How does a small helical protein get a grip on a surface crowded with positive charge? The target is small ribosomal subunit protein uS17 from the Microgenomates group, and the site is a stretch of strands and loops where lysines and arginines mingle with aromatic rings. Their long side chains offer both charged tips and greasy stems, so a binder must balance charge pairing against nonpolar contact.

The target sequence: MKSLFGKVVSTKGTNTAVVEVERIFRHRLYEKKMRRTKKYHVHDEVGVSVGNSVTFVPTRPFSKTKHWKILEVSK

The starting design, a 94-residue minibinder: SEEEVELSPAEALLDMAEDMRDLAEEALSYGIDDAKEDAEDLIEKADDLIKAVKKLGGDSKKEIKEIFKIYERADKYYKKVQKKLEKYIAKHDQ

Modelled complex:
């Protein structure tokens, strides 16, 4: 079962946190970093705030587009 | 603090390309009309990236420079699809 880790960037939706996951890949032979981000709409039963780091996991769909939930908040 | 997963450079690039492809497929699965062309283009560019990584490997400056050029083209479409997908999800997130 796959878990993802990211930072809460919005809590404007009802019981919904928008979590941004960032991957940075640096190749030792190339100066530019590859930076990829993806935003997930995550069901929040915990009460997270913008700026929190969270772990979230797949869950039964709450809606067509919301099938993740907050597992825990990291410090 | 858990950034120590030691994927090879090729594995990391393939993983990123698969994520791009998955994003596009997600947008298509929702039937987002105004994202359709961008999503189809993103799949094409992600597949180009996968092919380039498998063919070139990225072990030399020349190879990695070519792979990153393909990545940057794909990334432009990724951002377009991502923006439209986020707009769709926000509209339908109840």
């Amino acid at each position: 079962m796959k878990s993802l880790f990211g930072k809460v960037v919005s809590t404007k939706g009802t019981n919904t946190a928008v979590v941004e996951v960032e991957r940075i890949f640096r190749h030792r032979l190339y100066e530019k970093k590859m930076r990829r981000t993806k935003k997930y709409h995550v069901h929040d039963e915990v009460g997270v705030s913008v700026g929190n780091s969270v772990t979230f996991v797949p869950t039964r769909p709450f809606s067509k587009t919301k099938h993740w939930k907050i597992l825990e908040v990291s410090k | 603090s858990e950034e120590e997963v030691e994927l090879s450079p090729a594995e990391a690039l393939l993983d990123m390309a698969e994520d791009m492809r998955d994003l596009a497929e997600e947008a298509l699965s929702y039937g987002i009309d105004d994202a359709k062309e961008d999503a189809e283009d993103l799949i094409e560019k992600a597949d180009d990236l996968i092919k380039a990584v498998k063919k070139l490997g990225g072990d030399s400056k020349k190879e990695i420079k070519e792979i990153f050029k393909i990545y940057e083209r794909a990334d432009k479409y990724y951002k377009k699809v991502q923006k439209k997908l986020e707009k769709y999800i926000a509209k339908h997130d109840q």

All structures and binding outcomes here are computed, with no experiment behind them. Each variant is built on, and compared with, the best design so far, called the baseline.

The binder's Tyr30, in helix 1, rests against target Lys64 and Thr65 and hydrogen-bonds to Lys64 through backbone. Does changing tyrosine 30 to lysine weaken the hold?

Result: Yes, the predicted hold is reduced, and the variant cannot be placed reliably. Lysine probably costs a useful ring while setting one positive charge beside another.

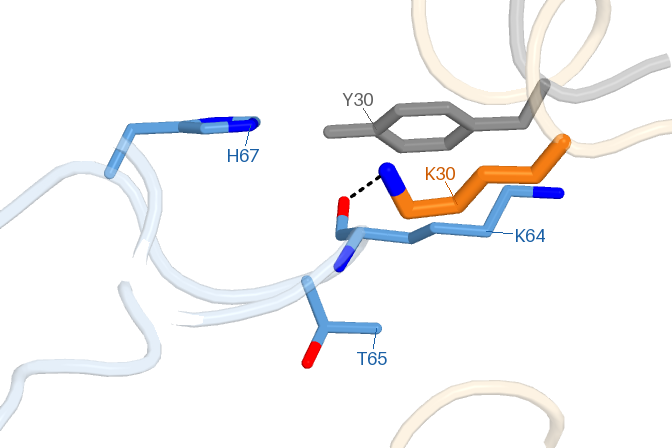
Tyrosine 30 to lysine near target Lys64, Thr65 and His67, with the old side chain gray, the new one orange and target residues blue. The close-ups each come from a single predicted structure, whose polar contacts are dashed; the text follows the consensus of the predictions, so the two can differ.

Also in helix 1, the binder's Pro9 leans on target His27. Does proline 9 to tyrosine improve binding, or is it a liability?

Result: It is a predicted liability, with no dependable binding arrangement. The bulky ring may not fit where compact proline does.

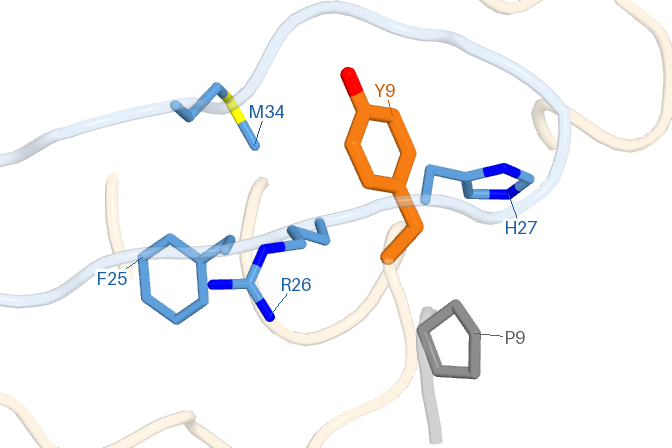
Proline 9 to tyrosine near target Phe25, Arg26, His27 and Met34.

In helix 3, the binder's Tyr71 touches target Met34 and hydrogen-bonds to the backbone of Arg35. What is the effect of tyrosine 71 to aspartate?

Result: Favourable. Predicted binding improves, and this becomes the baseline. Asp71 keeps the Met34 contact and forms a salt bridge with target Arg36, as does binder Asp75. Binder Asp19 releases that arginine, Met16 reaches target Arg23, and binder Tyr30 loses its hydrogen bond. The paired acids seem to suit Arg36 well enough to cover the losses.

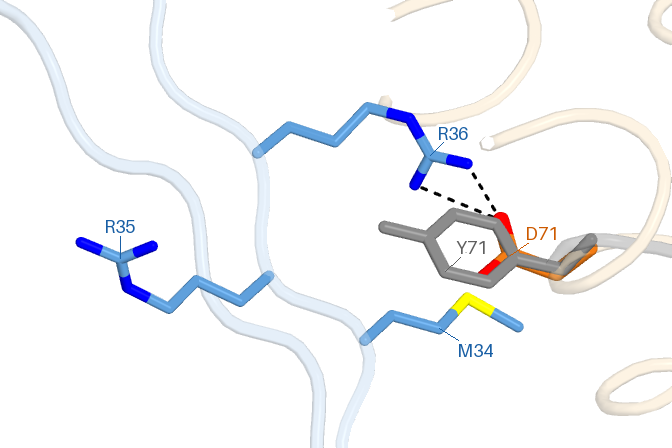
Tyrosine 71 to aspartate beside target Met34, Arg35 and Arg36.

The binder's Ile67, in helix 3, only grazes target Met34. Does isoleucine 67 to glutamine loosen the hold?

Result: Yes, the predicted hold falls sharply, and no trustworthy pose emerges. So faint a contact cannot explain this; perhaps isoleucine supports the binder's own fold.

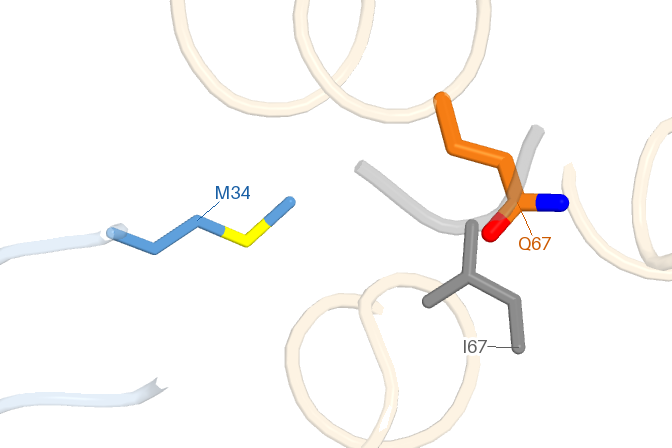
Isoleucine 67 to glutamine near target Met34.

Further along helix 3, binder Tyr78 lies against target Arg36 and hydrogen-bonds to the backbone of Thr37. Is tyrosine 78 to phenylalanine a help or a liability?

Result: Neither. It is about neutral in the prediction, and tyrosine stays. The hydrogen bond goes, but the ring touches target Arg36, Thr37 and Lys38, and binder Gln82 also meets Lys38. The added packing may offset the missing hydroxyl.

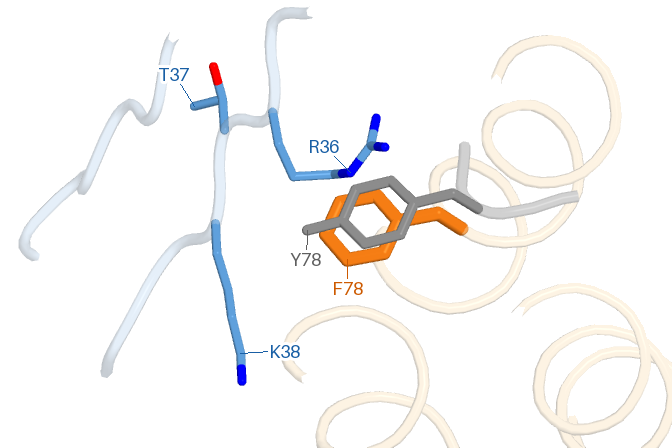
Tyrosine 78 to phenylalanine beside target Arg36, Thr37 and Lys38.

The binder's Asp15, in helix 1, forms a salt bridge with target Arg23. How does aspartate 15 to leucine affect binding?

Result: Very unfavourably. Predicted binding suffers greatly, and the pose becomes uncertain. Leucine is of similar size but cannot pair with arginine's charge, the likely cause.

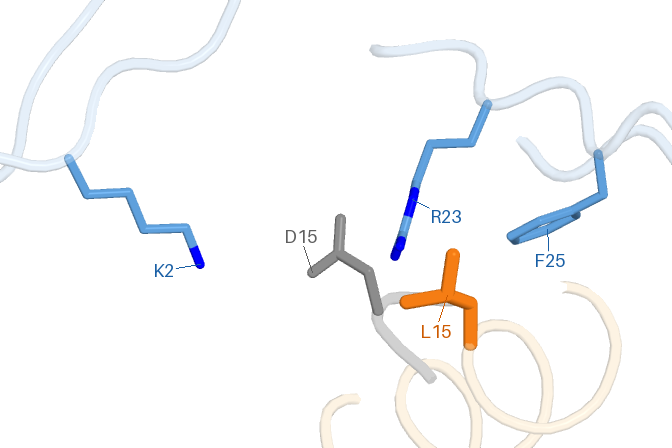
Aspartate 15 to leucine near target Lys2, Arg23 and Phe25.

Early in helix 3, binder Ile64 sits against target His27. Does isoleucine 64 to leucine reduce the hold?

Result: Yes, the modelled hold is weaker. Leucine still touches His27, so the contacts offer no explanation, though the different branching may fit less snugly.

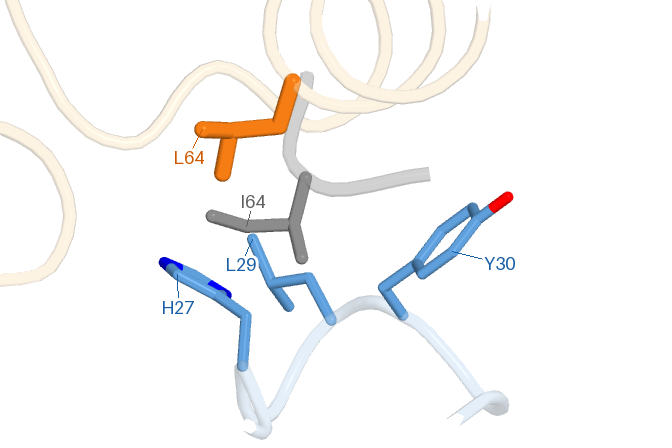
Isoleucine 64 to leucine near target His27, Leu29 and Tyr30.

Nearby, the binder's Lys61 just brushes target Leu29. Does lysine 61 to arginine help or hinder?

Result: It improves predicted binding and joins the baseline. Arg61 lies along target Leu29 and Tyr30 and forms a salt bridge with Glu31. Its longer reach and flat tip probably let it engage both the nonpolar loop residues and a rare acid on this basic surface.

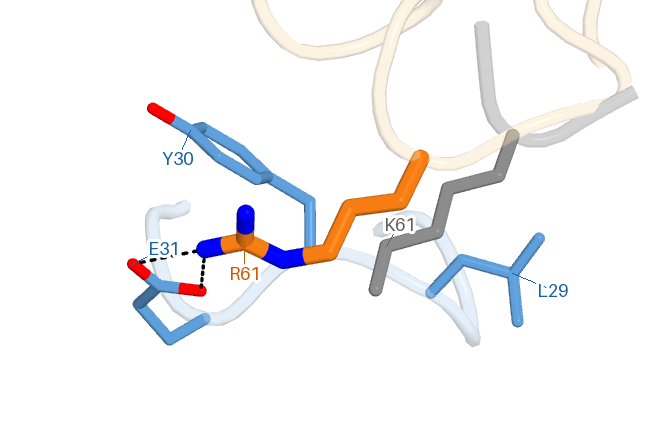
Lysine 61 to arginine beside target Leu29, Tyr30 and Glu31.

Binder Leu23 touches target Lys38, binder Phe68 nestles among target Phe25, Tyr30, Lys32, Lys33 and Met34, and binder Tyr78 holds target Arg36 and Thr37. What is the combined effect of leucine 23 to alanine, phenylalanine 68 to glutamine and tyrosine 78 to histidine?

Result: Strongly unfavourable in the prediction, with no reliable placement. Losing the well-enclosed Phe68 ring is a plausible cause, but the mutations cannot be separated.

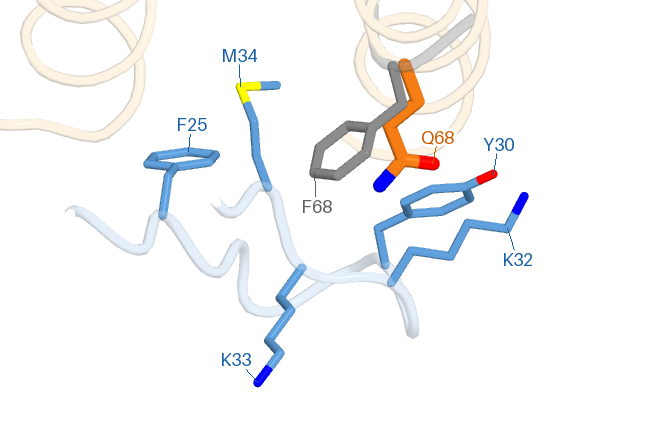
Phenylalanine 68 to glutamine, overlaid on the earlier design's pose, among target Phe25, Tyr30, Lys32, Lys33 and Met34.

Binder Tyr30 still rests on target Lys64 and Thr65, and Glu86 in helix 3 touches target Lys39. In the binder's tail, Asp93 hydrogen-bonds to target Ser63 and Thr65 and contacts Lys66. Do tyrosine 30 to phenylalanine, glutamate 86 to tryptophan and aspartate 93 to tyrosine together weaken the hold?

Result: No, the predicted hold becomes firmer, and all three carry forward. Phe30 keeps the same partners, Trp86 spreads over target Val18, Lys39, Tyr40 and His41, and Tyr93 leans on Thr65. Binder Pro9 lets go of target His27, and binder Leu23 and Glu26 leave target Lys38. Broader aromatic contact may outweigh these losses, though no single mutation can take the credit.

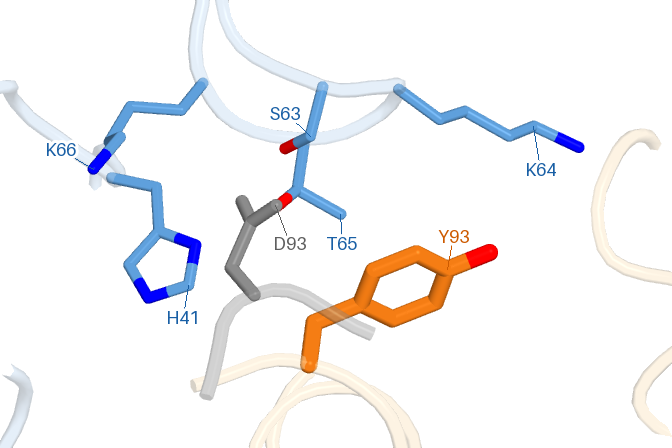
Aspartate 93 to tyrosine near target His41, Ser63, Lys64, Thr65 and Lys66.

In helix 1, binder Asp19 now forms a salt bridge with target Arg23. Is aspartate 19 to lysine an improvement or a liability?

Result: A severe predicted liability that leaves the pose unresolved. Reversing the charge presumably turns attraction into repulsion.

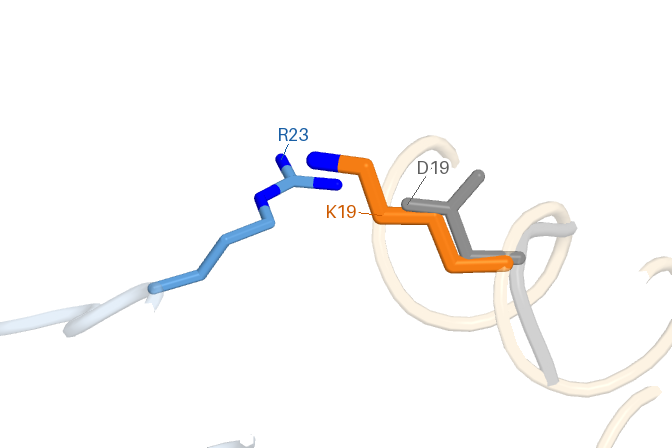
Aspartate 19 to lysine, overlaid on the earlier design's pose, near target Arg23.

Binder Ile64, Lys65 and Phe68 all meet target Tyr30, with Ile64 also on His27 and Phe68 filling its niche between Phe25 and Met34. What comes of isoleucine 64 to leucine, lysine 65 to arginine and phenylalanine 68 to serine?

Result: Predicted binding suffers badly. Leu64 and Arg65 keep their predecessors' partners, but Ser68 reaches only target Tyr30. At target His27, binder Gly58 loses a backbone hydrogen bond while Pro9 regains contact. The emptied niche is the leading suspect, although Leu64 has already proved unfavourable alone.

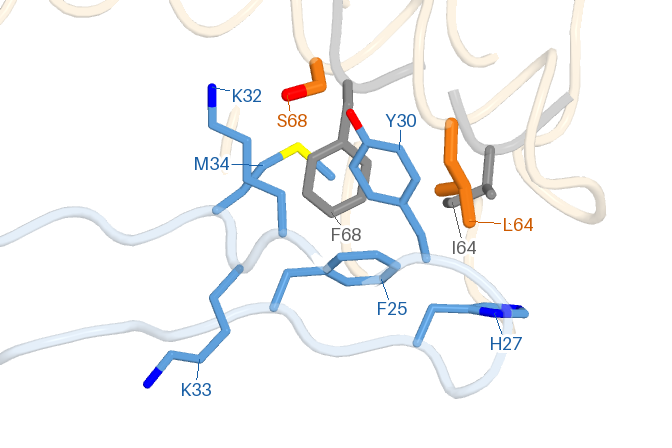
Phenylalanine 68 to serine and isoleucine 64 to leucine near target Phe25, His27, Tyr30 and Met34.

The binder's Gly58, in the loop before helix 3, makes a backbone hydrogen bond to target His27. Does glycine 58 to isoleucine reduce the hold?

Result: No, the computed hold tightens, giving a new baseline. Ile58 keeps the hydrogen bond and lays a side chain against His27, probably adding nonpolar contact that glycine cannot supply.

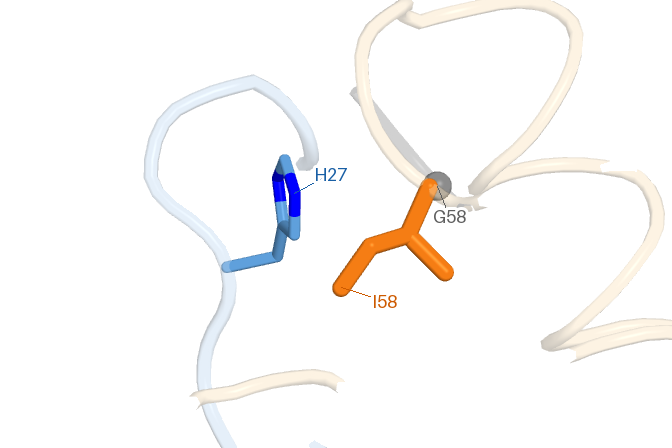
Glycine 58 to isoleucine beside target His27.

Binder Met16, in helix 1, lies against target Arg23 and Phe25. Does methionine 16 to aspartate improve binding or harm it?

Result: It does great harm in the prediction. Asp16 still touches Phe25 and trades Arg23 for a salt bridge with target Arg36, while binder Pro9 picks up target His27. The new bridge apparently cannot repay losing a greasy side chain and parking a charge against an aromatic ring.

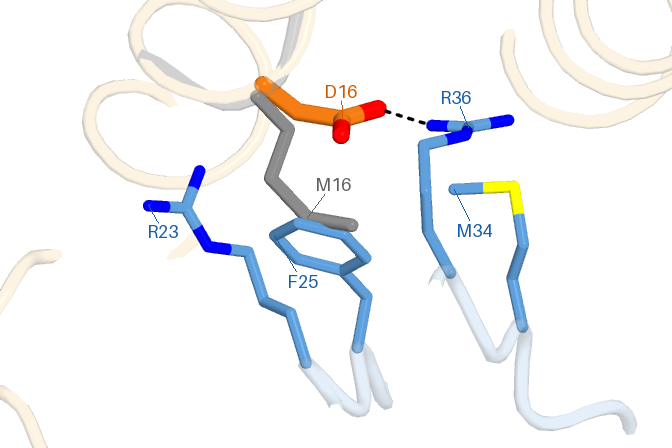
Methionine 16 to aspartate near target Arg23, Phe25, Met34 and Arg36.

Binder Asp15 pairs with target Arg23, Ser29 has a backbone hydrogen bond to target Lys64, and the terminal Gln94 skims target Gly13, Thr16 and His41. How do aspartate 15 to glutamine, serine 29 to arginine and glutamine 94 to lysine affect binding?

Result: Unfavourably, as predicted binding declines. Gln15 hardly reaches Arg23, Arg29 finds no lasting partner, and Lys94 stays peripheral, though binder Met16 gains target Met34 and Arg36. The lost bridge and added positive charge could both contribute.

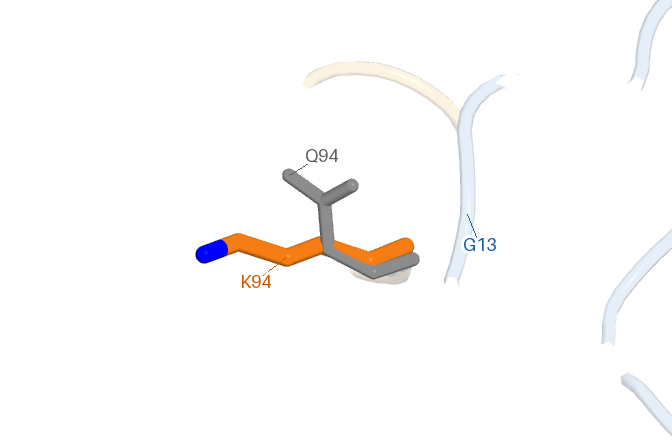
Glutamine 94 to lysine near target Gly13.

With binder Asp15 on target Arg23, Phe68 in its niche and Tyr78 on target Arg36 and Thr37, do aspartate 15 to glutamate, phenylalanine 68 to lysine and tyrosine 78 to asparagine loosen the hold?

Result: Yes, the predicted hold drops steeply, and no credible pose is found. Two rings disappear and a lysine is aimed toward target lysines, but the blame cannot be apportioned.

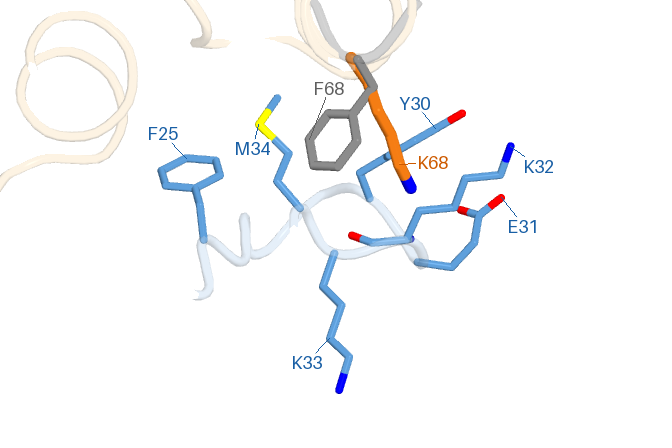
Phenylalanine 68 to lysine, overlaid on the earlier design's pose, near target Phe25, Tyr30, Lys32, Lys33 and Met34.

In helix 3, binder Gln82 hydrogen-bonds to the backbone of target Thr37 and Lys39. Is glutamine 82 to tryptophan an asset or a liability?

Result: A major predicted liability, with the placement left in doubt. Glutamine's amide can both donate and accept hydrogen bonds along a strand edge, which a bulky indole probably cannot reproduce.

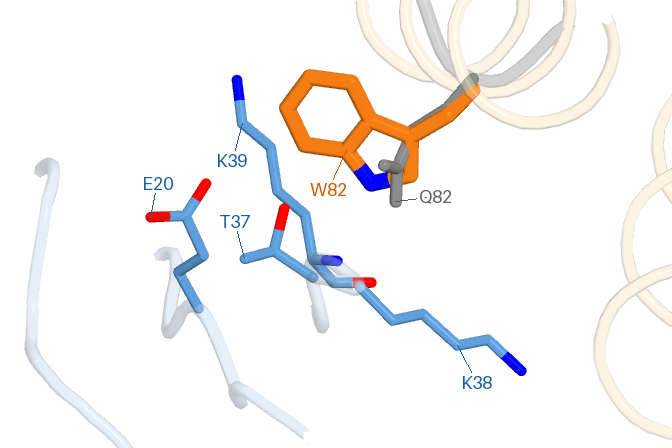
Glutamine 82 to tryptophan, overlaid on the earlier design's pose, near target Glu20, Thr37, Lys38 and Lys39.

Binder Trp86 covers target Val18, Lys39, Tyr40 and His41. What is the effect of tryptophan 86 to aspartate?

Result: Highly unfavourable for predicted binding. Asp86 touches only Lys39, like the original glutamate, and binder Gln82 loses its bond to that residue's backbone, while Ile89 gains target His41. This patch seems to value broad coverage over negative charge.

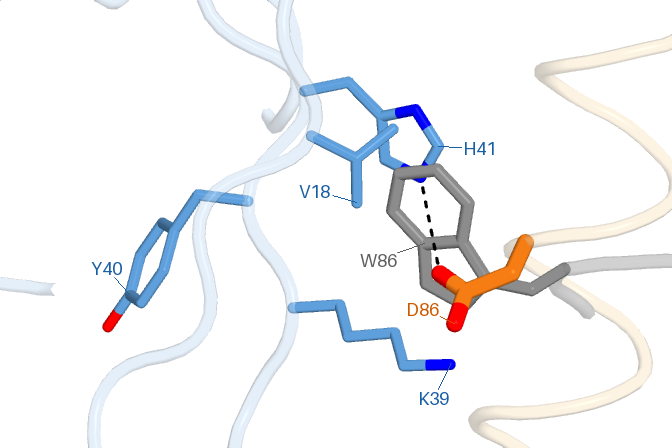
Tryptophan 86 to aspartate beside target Val18, Lys39, Tyr40 and His41.

The best design overall is the glycine 58 to isoleucine variant, which also carries Phe30, Arg61, Asp71, Trp86 and Tyr93. It is predicted to bind far better than the start, with a confidently modelled interface.

Its sequence: SEEEVELSPAEALLDMAEDMRDLAEEALSFGIDDAKEDAEDLIEKADDLIKAVKKLGIDSRKEIKEIFKIDERADKYYKKVQKKLWKYIAKHYQ

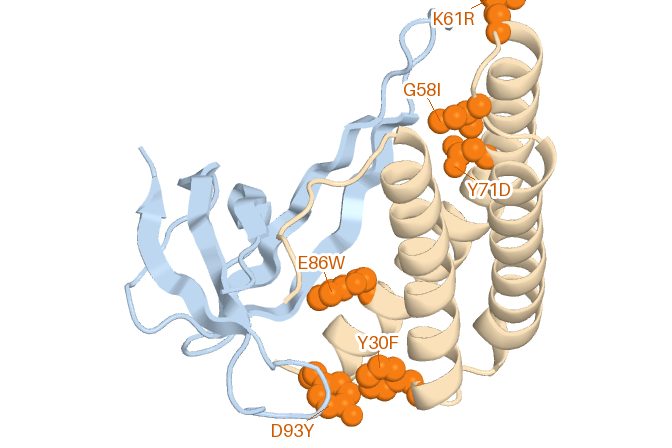
The final complex, with the target pale blue, the binder pale orange and side chains that differ from the start as orange spheres.

So what does this target want? The predictions favour charges placed against specific partners: binder Asp15 and Asp19 at target Arg23, binder Asp71 and Asp75 at target Arg36, and binder Arg61 at target Glu31.

Between those pairs, they favour nonpolar cover: binder Met16 on target Phe25, isoleucines at binder positions 58 and 64 around target His27, and tryptophan at position 86 over target Val18 and Tyr40. Rings suit binder positions 30 and 78, where the hydroxyl looks optional, and probably 68, though that position is only changed alongside others. The binder also does best keeping Gln82 for the target's backbone and Ile67, perhaps for its own fold.

The changes to avoid are lysine facing the target's basic residues, extra bulk at binder positions 9 and 82, and acids that replace broad nonpolar contacts, even when a salt bridge is on offer.